# A minibinder for the KNR4-like protein of Leptonema illini

The target is the KNR4-like cell wall assembly/cell proliferation coordinating protein of Leptonema illini.

Target sequence: MGYPMRWTSQFSAVDKLQIIEIEETLGVVFPKDFSDILRQYPLGSSEDEVIDFGQFKEKVFAGLLNVGEPDDLITVAKSMGDALPENTVPFGTDPFGNLFCFRWMNSGEPQVVYWDHETYGRTEDIEKSIFFVAASWKEFLSKLYTPA

Starting minibinder sequence: MSERLLEVIARYLVREQDKSPRLKELIEEAGGDPRKIMRYVIESGEVPFEPKTERDIRKVLNS

Co-folded model of the target and the binder:
Amino acid sequence: MGYPMRWTSQFSAVDKLQIIEIEETLGVVFPKDFSDILRQYPLGSSEDEVIDFGQFKEKVFAGLLNVGEPDDLITVAKSMGDALPENTVPFGTDPFGNLFCFRWMNSGEPQVVYWDHETYGRTEDIEKSIFFVAASWKEFLSKLYTPA
Amino acid sequence: MSERLLEVIARYLVREQDKSPRLKELIEEAGGDPRKIMRYVIESGEVPFEPKTERDIRKVLNS
Repeated sequence: MGYPMRWTSQFSAVDKLQIIEIEETLGVVFPKDFSDILRQYPLGSSEDEVIDFGQFKEKVFAGLLNVGEPDDLITVAKSMGDALPENTVPFGTDPFGNLFCFRWMNSGEPQVVYWDHETYGRTEDIEKSIFFVAASWKEFLSKLYTPA
Repeated sequence: MSERLLEVIARYLVREQDKSPRLKELIEEAGGDPRKIMRYVIESGEVPFEPKTERDIRKVLNS
């Protein structure tokens, strides 16, 4: 296989206990591979930055949310309130205020979904603002690419 | 953020320009140049980019 994807962050790595606090506060357990990346690269950017899914082409994955300010993962999750379905937690952003989220459909590993703020503003059915991206964190990463 | 990603964002704004007359004016003034599009758009405040993205764009524009 190739080399692991590279990440960068302007923030220092955080303690595993800070990730556990996030999980306890939000009532979820993140995939281990995601937790390892988040703690090492808070508010981090991946080397591969673009993804296609469903109707969306060349959507930008702008990076991870933070552990602490700015763009703290807990703060963003709480600010969304009822705009997100149950068991849906944002982990990353695009350039325009849309969100990449984990969504747990069962007790297993979460899928990755995309929340579109423009669609949300035009409908009362919040499920219409949610679009499937990938079946897992690993699949999400495998779908990212560098634009030509 | 790479120069190529800046170009991806600029292409997206070009595709969406008809949704905002002000955005269309900025793009026309830039003459299709992705760096000029992004500079004019950032300076105008017409597009409310997420803070991280705005910082990243400014870093690329200033390199």

All structures and binding outcomes here are computed predictions, and none has been tested by experiment.

## Round 1

After Leu5→Lys + Leu13→Glu + Phe49→Asp, the predicted affinity is far lower. In the starting design, which serves as the parent, Leu5 lies against target Glu49 and Val60, while Leu13 and Phe49 meet target Phe96. The variant cannot be placed reliably. Charges probably suit these largely nonpolar contacts poorly, though no single change can be blamed.

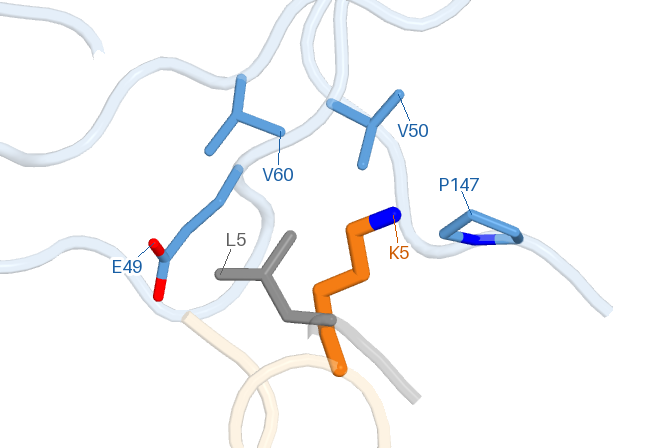
Leu5→Lys, with the old side chain gray, the new one orange, and target Glu49, Val50, Val60 and Pro147 blue. Each close-up shows one of several predicted models, with close polar atoms joined by dashes; the text follows the consensus of the predictions, so the two can differ.

## Round 2

Against the parent, the Lys52→Val + Arg55→Gln + Lys59→Asp variant loses heavily on predicted affinity. Binder Lys52, in helix 4, rests on target Leu43 and hydrogen-bonds to target Ser45 and the Ala62 backbone; the other two positions only graze the target. No dependable binding mode emerges. Valine's inability to make those bonds is a plausible contributor.

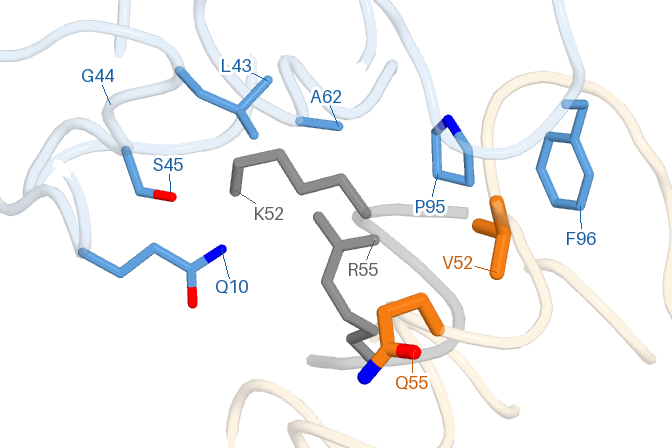
Lys52→Val + Arg55→Gln, laid onto the parent's pose, with target Gln10, Leu43, Ser45 and Ala62.

## Round 3

Comparing Val47→Phe with the parent gives weaker predicted binding. The valine, in a binder loop, sits against target Phe96, whereas phenylalanine finds no lasting contact. Binder Ile9 gains contact with target Pro95, but the larger ring apparently cannot use the space that valine fills.

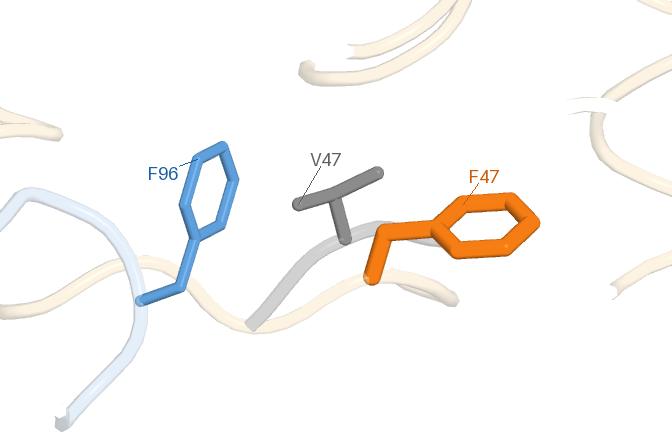
Val47→Phe with target Phe96.

## Round 4

The takeaway for Val8→Asn + Lys52→Tyr + Arg55→Leu is that predicted binding deteriorates sharply. The parent's Val8 touches target Glu58 and Pro147, its Lys52 bonds to target Ser45 and Ala62, and its Arg55 is peripheral. The variant has no trustworthy pose. As in round 2, losing Lys52 is a likely but unisolated cause.

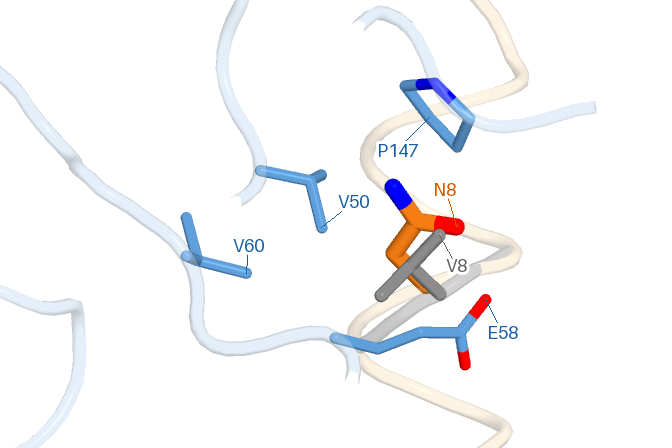
Val8→Asn, laid onto the parent's pose, with target Val50, Glu58, Val60 and Pro147.

## Round 5

Given Glu50→Asp, the binder is expected to bind about as well as before. Both residues lean on target Pro95 and share a backbone-to-backbone hydrogen bond with it. The shorter aspartate trades packing and a hydrogen bond at target Gly97 for similar contacts at Thr93. The exchange seems even, and the parent keeps glutamate.

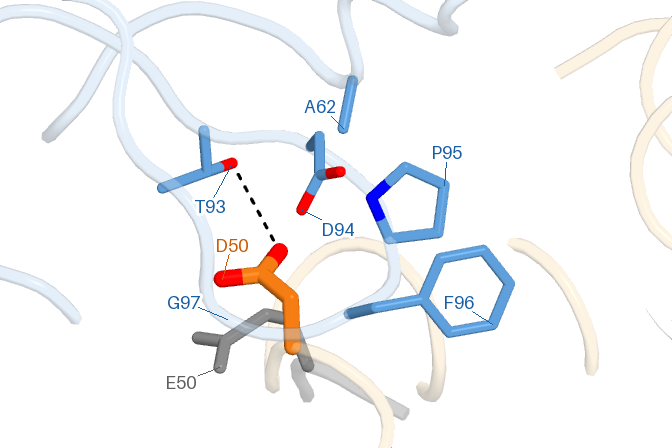
Glu50→Asp with target Thr93, Pro95 and Gly97.

## Round 6

Leu5→Phe is predicted to be affinity-reducing. The ring retains leucine's contact with target Val60 but not with target Glu49, and neighbouring binder Arg4 parts from target Pro147. The extra bulk may disturb the seating of helix 1.

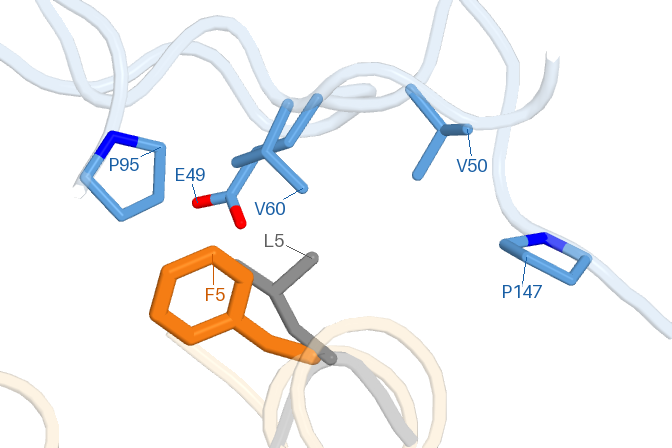
Leu5→Phe with target Glu49, Val60 and Pro147.

## Round 7

After Lys52→Glu, the computed affinity is far lower. The binder no longer has a well-defined position on the target. Lysine donates hydrogen bonds to target Ser45 and the Ala62 backbone, whereas a carboxylate normally only accepts them. This single change suggests that the site needs a donor, a positive charge or both.

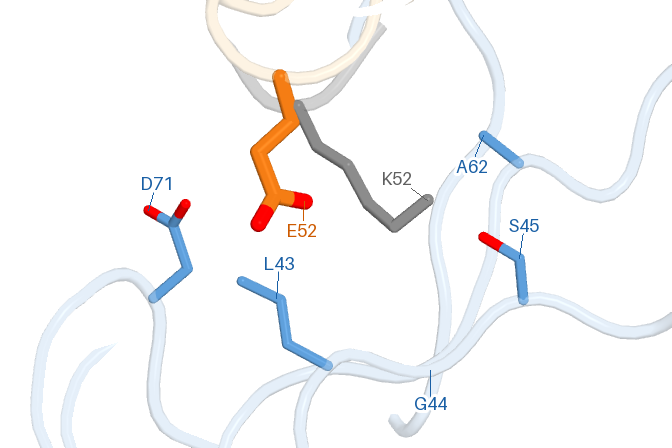
Lys52→Glu with target Leu43, Ser45, Ala62 and Asp71.

## Round 8

Against the parent, the Arg11→Asn variant roughly ties on predicted affinity. The salt bridge to target Glu58 disappears and asparagine makes no persistent contact, while binder Arg4 gains a hydrogen bond to the target's Ala148 backbone. The bridge is probably either worth little or readily offset. Arg11 stays.

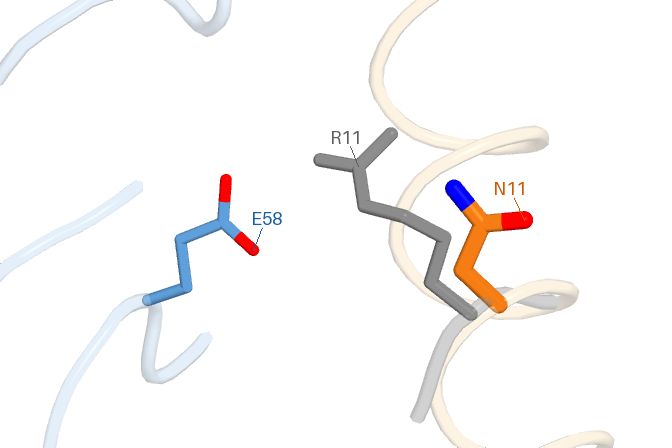
Arg11→Asn with target Glu58.

## Round 9

Comparing Lys52→Arg with the parent gives stronger predicted binding. Lysine bonds to target Ser45 and the Ala62 backbone. Arginine gives up Ser45 but bonds to the target backbone at Leu43, Gly44, Ala62 and Leu64, and to Thr93, while lying against Leu43 and Gly63. Its broad guanidinium group probably serves several acceptors at once, outweighing a new approach of binder Glu50 to the like-charged target Asp71. This variant becomes the parent.

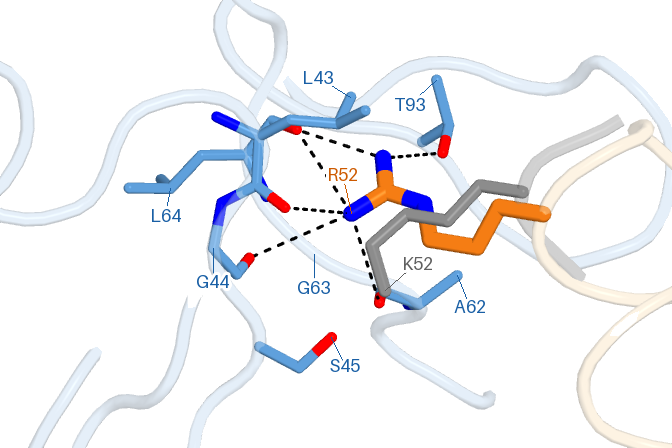
Lys52→Arg with target Leu43, Gly44, Ala62, Leu64 and Thr93.

## Round 10

For Arg4→Lys + Pro48→Lys + Thr53→Ser, the upshot is that predicted binding improves. Binder Lys4 keeps arginine's contacts with target Pro147 and Ala148, Ser53 keeps threonine's with target Pro95, and Lys48 merely brushes target Pro95 and Phe96. Such similar contacts do not explain the gain. All three changes are carried forward.

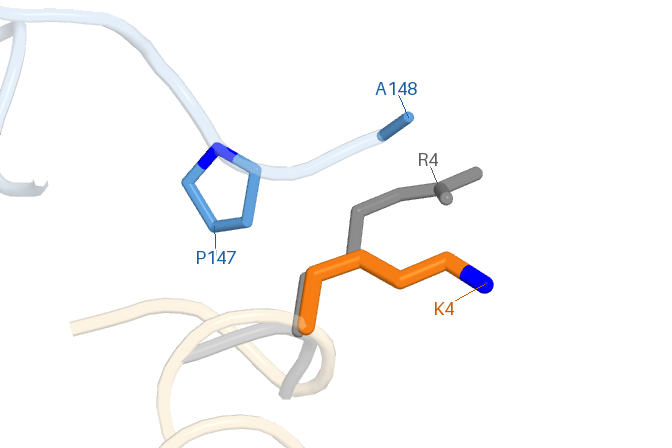
Arg4→Lys with target Pro147 and Ala148.

## Round 11

Given Arg52→Phe, the binder is expected to bind much more weakly. The ring settles against target Leu43 and Pro70, but arginine's hydrogen bonds to the target backbone and Thr93 are gone. Nonpolar bulk appears to be no substitute for donors here.

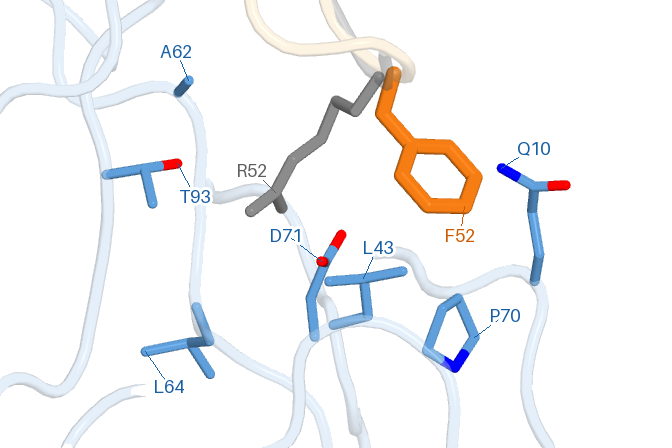
Arg52→Phe with target Leu43, Leu64, Pro70 and Thr93.

## Round 12

Val47→Asp + Glu50→Asp + Arg52→His is computed to be strongly affinity-reducing. Binder Asp47 still touches target Phe96, and Asp50 holds target Pro95 while losing Gly97. Histidine stays on target Leu43 but replaces arginine's hydrogen-bond network with a bond to target Asp71. Its shorter reach may be the main cost, although a charge beside Phe96 could contribute.

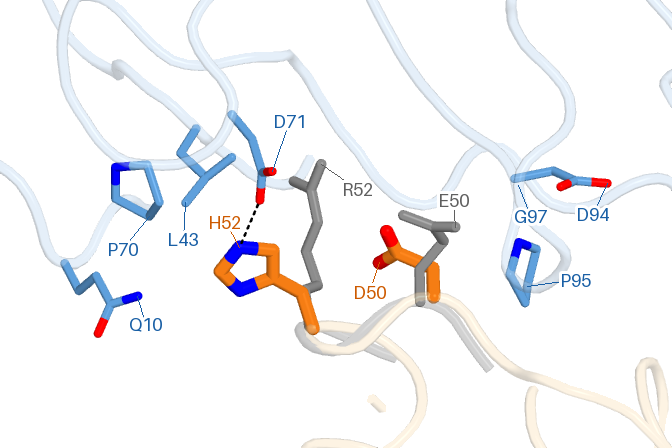
Arg52→His + Glu50→Asp with target Leu43, Asp71, Pro95 and Gly97.

## Round 13

After Phe49→Tyr + Arg52→Lys + Ser53→Ala, the modelled affinity is lower. Binder Tyr49 and Ala53 preserve the contacts with target Phe96 and Pro95, respectively, while lysine returns to its earlier bonds with target Ser45 and Ala62. The decline fits a reversal of round 9, though the other changes may share in it.

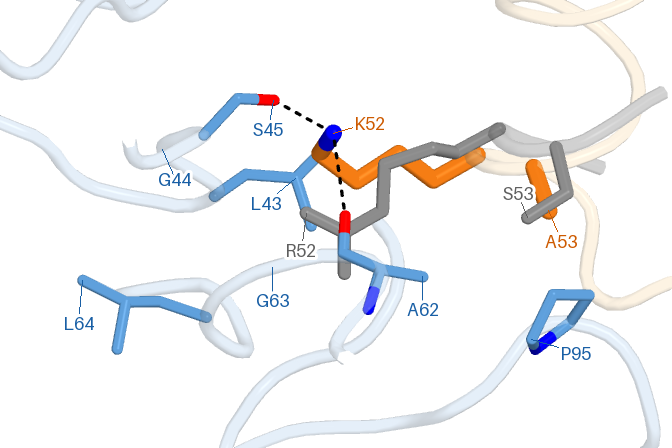
Arg52→Lys + Ser53→Ala with target Leu43, Ser45, Ala62 and Pro95.

## Round 14

Against the parent, the Leu5→Val + Tyr12→Glu + Glu50→Gln variant wins on predicted affinity. Binder Val5 keeps target Val60 and lets go of target Glu49. Glu12 retains tyrosine's contact with target Phe96 and adds a salt bridge to target Lys59, although it lies near the acidic target Asp94. Gln50 preserves the contacts with target Pro95 and Gly97 while removing a negative charge near target Asp71.

Elsewhere, binder Val8, Ile9 and Arg52 gain packing against target Val50, Pro95 and Ala62, respectively, and Arg52 loses its bonds to target Leu43 and Thr93. Better charge matching is a reasonable explanation, but the credit belongs to the set, which passes into the new parent.

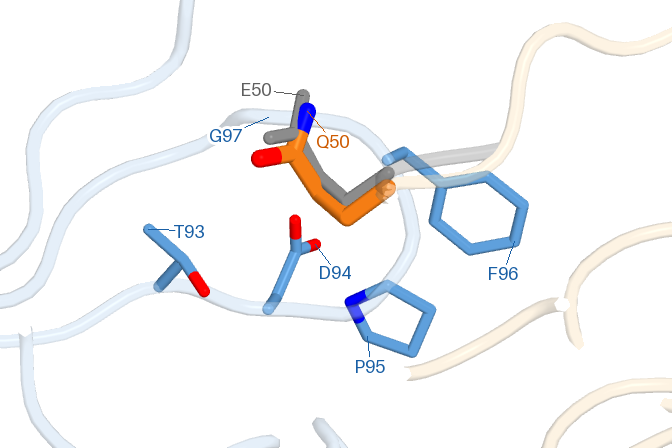
Glu50→Gln with target Thr93, Pro95 and Gly97.

## Round 15

Comparing Lys4→Gly + Lys19→Tyr + Arg52→Thr with the parent gives far weaker predicted binding. Glycine scarcely reaches target Pro147 and Ala148, where lysine rested, and Tyr19 loses a faint contact with target Glu118. Threonine only skims target Leu43, without arginine's bonds to the target backbone at Ala62 and Leu64. Round 11 makes position 52 the leading suspect.

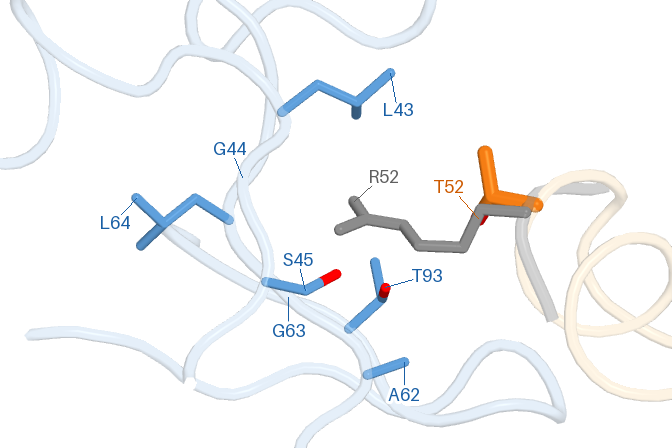
Arg52→Thr with target Leu43, Ala62, Gly63 and Leu64.

## Round 16

The takeaway for Gln50→Ser is that predicted binding deteriorates. The backbone hydrogen bond with target Pro95 survives, but packing against Pro95 and Gly97 does not. Gains elsewhere, including a salt bridge from binder Arg15 to target Glu58, fail to compensate. Serine is probably too small, since aspartate, glutamate and glutamine all lie against Pro95.

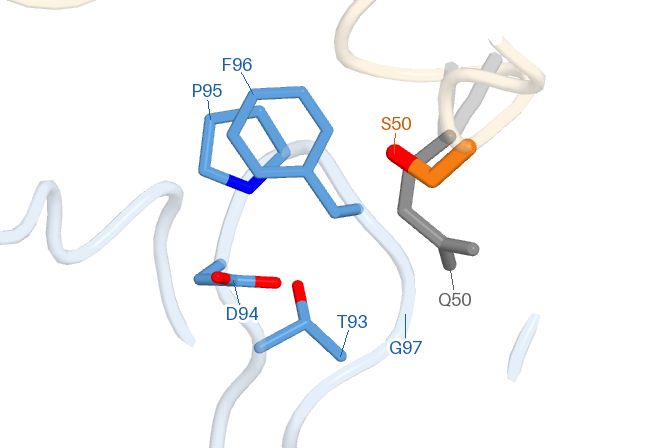
Gln50→Ser with target Pro95, Phe96 and Gly97.

## Round 17

Given Val5→Leu + Glu12→Phe + Arg52→Trp, the binder is expected to bind far less well. Leucine regains target Glu49, and Phe12 keeps target Phe96 but forfeits the bridge to target Lys59. Tryptophan spreads over target Phe11, Leu43 and Pro70 without arginine's backbone bonds. This echoes phenylalanine at position 52 and may account for much of the loss.

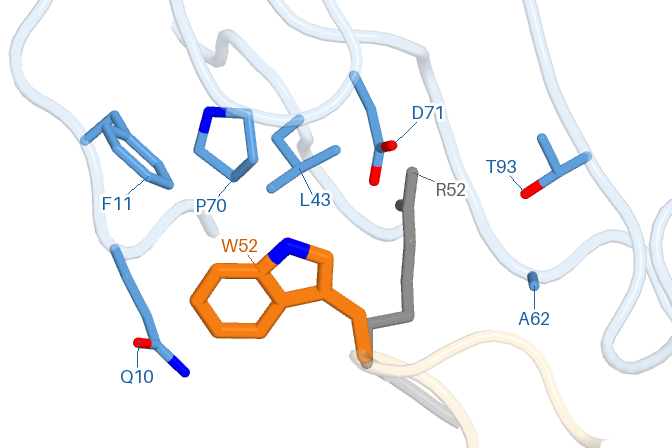
Arg52→Trp with target Phe11, Leu43, Ala62 and Pro70.

## Round 18

Val8→Ser is modelled as roughly affinity-neutral. Valine touches target Val50, Glu58 and Val60; serine keeps only Glu58 but adds a hydrogen bond to it. The polar gain may balance the nonpolar loss, and the parent retains valine.

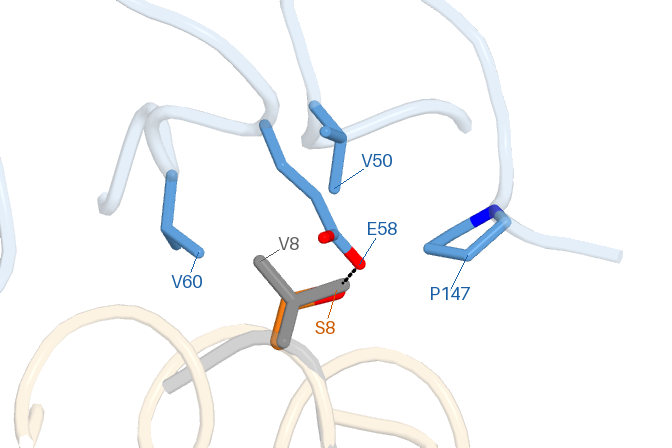
Val8→Ser with target Val50, Glu58 and Val60.

## Round 19

After Glu12→Ala + Leu13→Val + Lys48→Leu, the predicted affinity is about the same. Binder Ala12 and Val13 both still reach target Phe96, and position 48 remains marginal. Alanine removes both the attraction to target Lys59 and the likely repulsion from target Asp94, effects that may cancel. These changes are not carried forward.

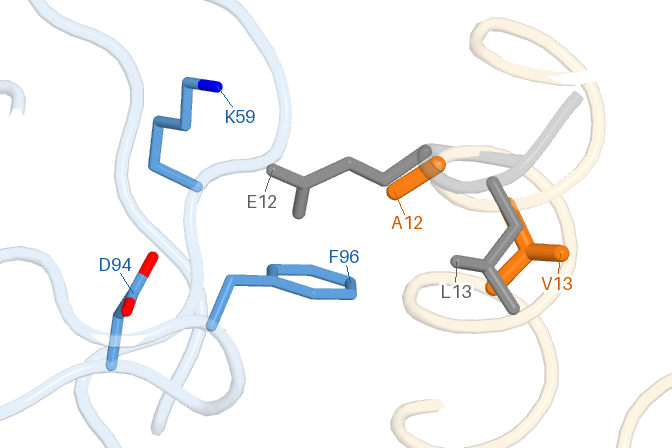
Glu12→Ala + Leu13→Val with target Lys59, Asp94 and Phe96.

## The resulting design

The best design is the round 14 variant, which is predicted to bind far better than the start and has a confidently modelled interface. It carries Arg4→Lys + Leu5→Val + Tyr12→Glu + Pro48→Lys + Glu50→Gln + Lys52→Arg + Thr53→Ser.

Final sequence: MSEKVLEVIARELVREQDKSPRLKELIEEAGGDPRKIMRYVIESGEVKFQPRSERDIRKVLNS

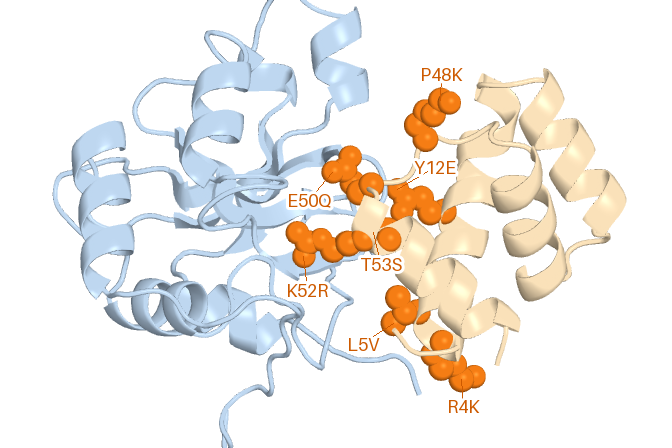
The final complex, with the target pale blue, the binder pale orange and side chains that differ from the start as orange spheres.

## What the target wants from a binder

Above all, the predictions favor a long, positively charged hydrogen-bond donor at binder position 52, facing target Leu43 and the backbone from Ala62 to Leu64. Arginine is preferred to lysine. Glutamate and phenylalanine each cause a large predicted loss alone, and every combination containing valine, threonine, histidine, tyrosine or tryptophan there also fares far worse.

Around target Pro95 and Phe96, the predictions favor a mostly nonpolar cover, supplied by binder Ile9, Leu13, Val47 and Phe49, with Ser53 alongside. Binder position 50 contributes a backbone hydrogen bond and appears to need enough side chain to rest on Pro95. Glutamine provides this without placing a charge near target Asp71, whereas serine falls short.

On helix 1, they favor an aliphatic residue at position 5, against target Val60. Binder positions 8, 11 and 12 look more tolerant, and the salt bridges to target Glu58 and Lys59 seem dispensable. The changes to avoid are the loss of the basic residue at 52, phenylalanine at 5 or 47, serine at 50, and charges introduced together at 5, 13 and 49.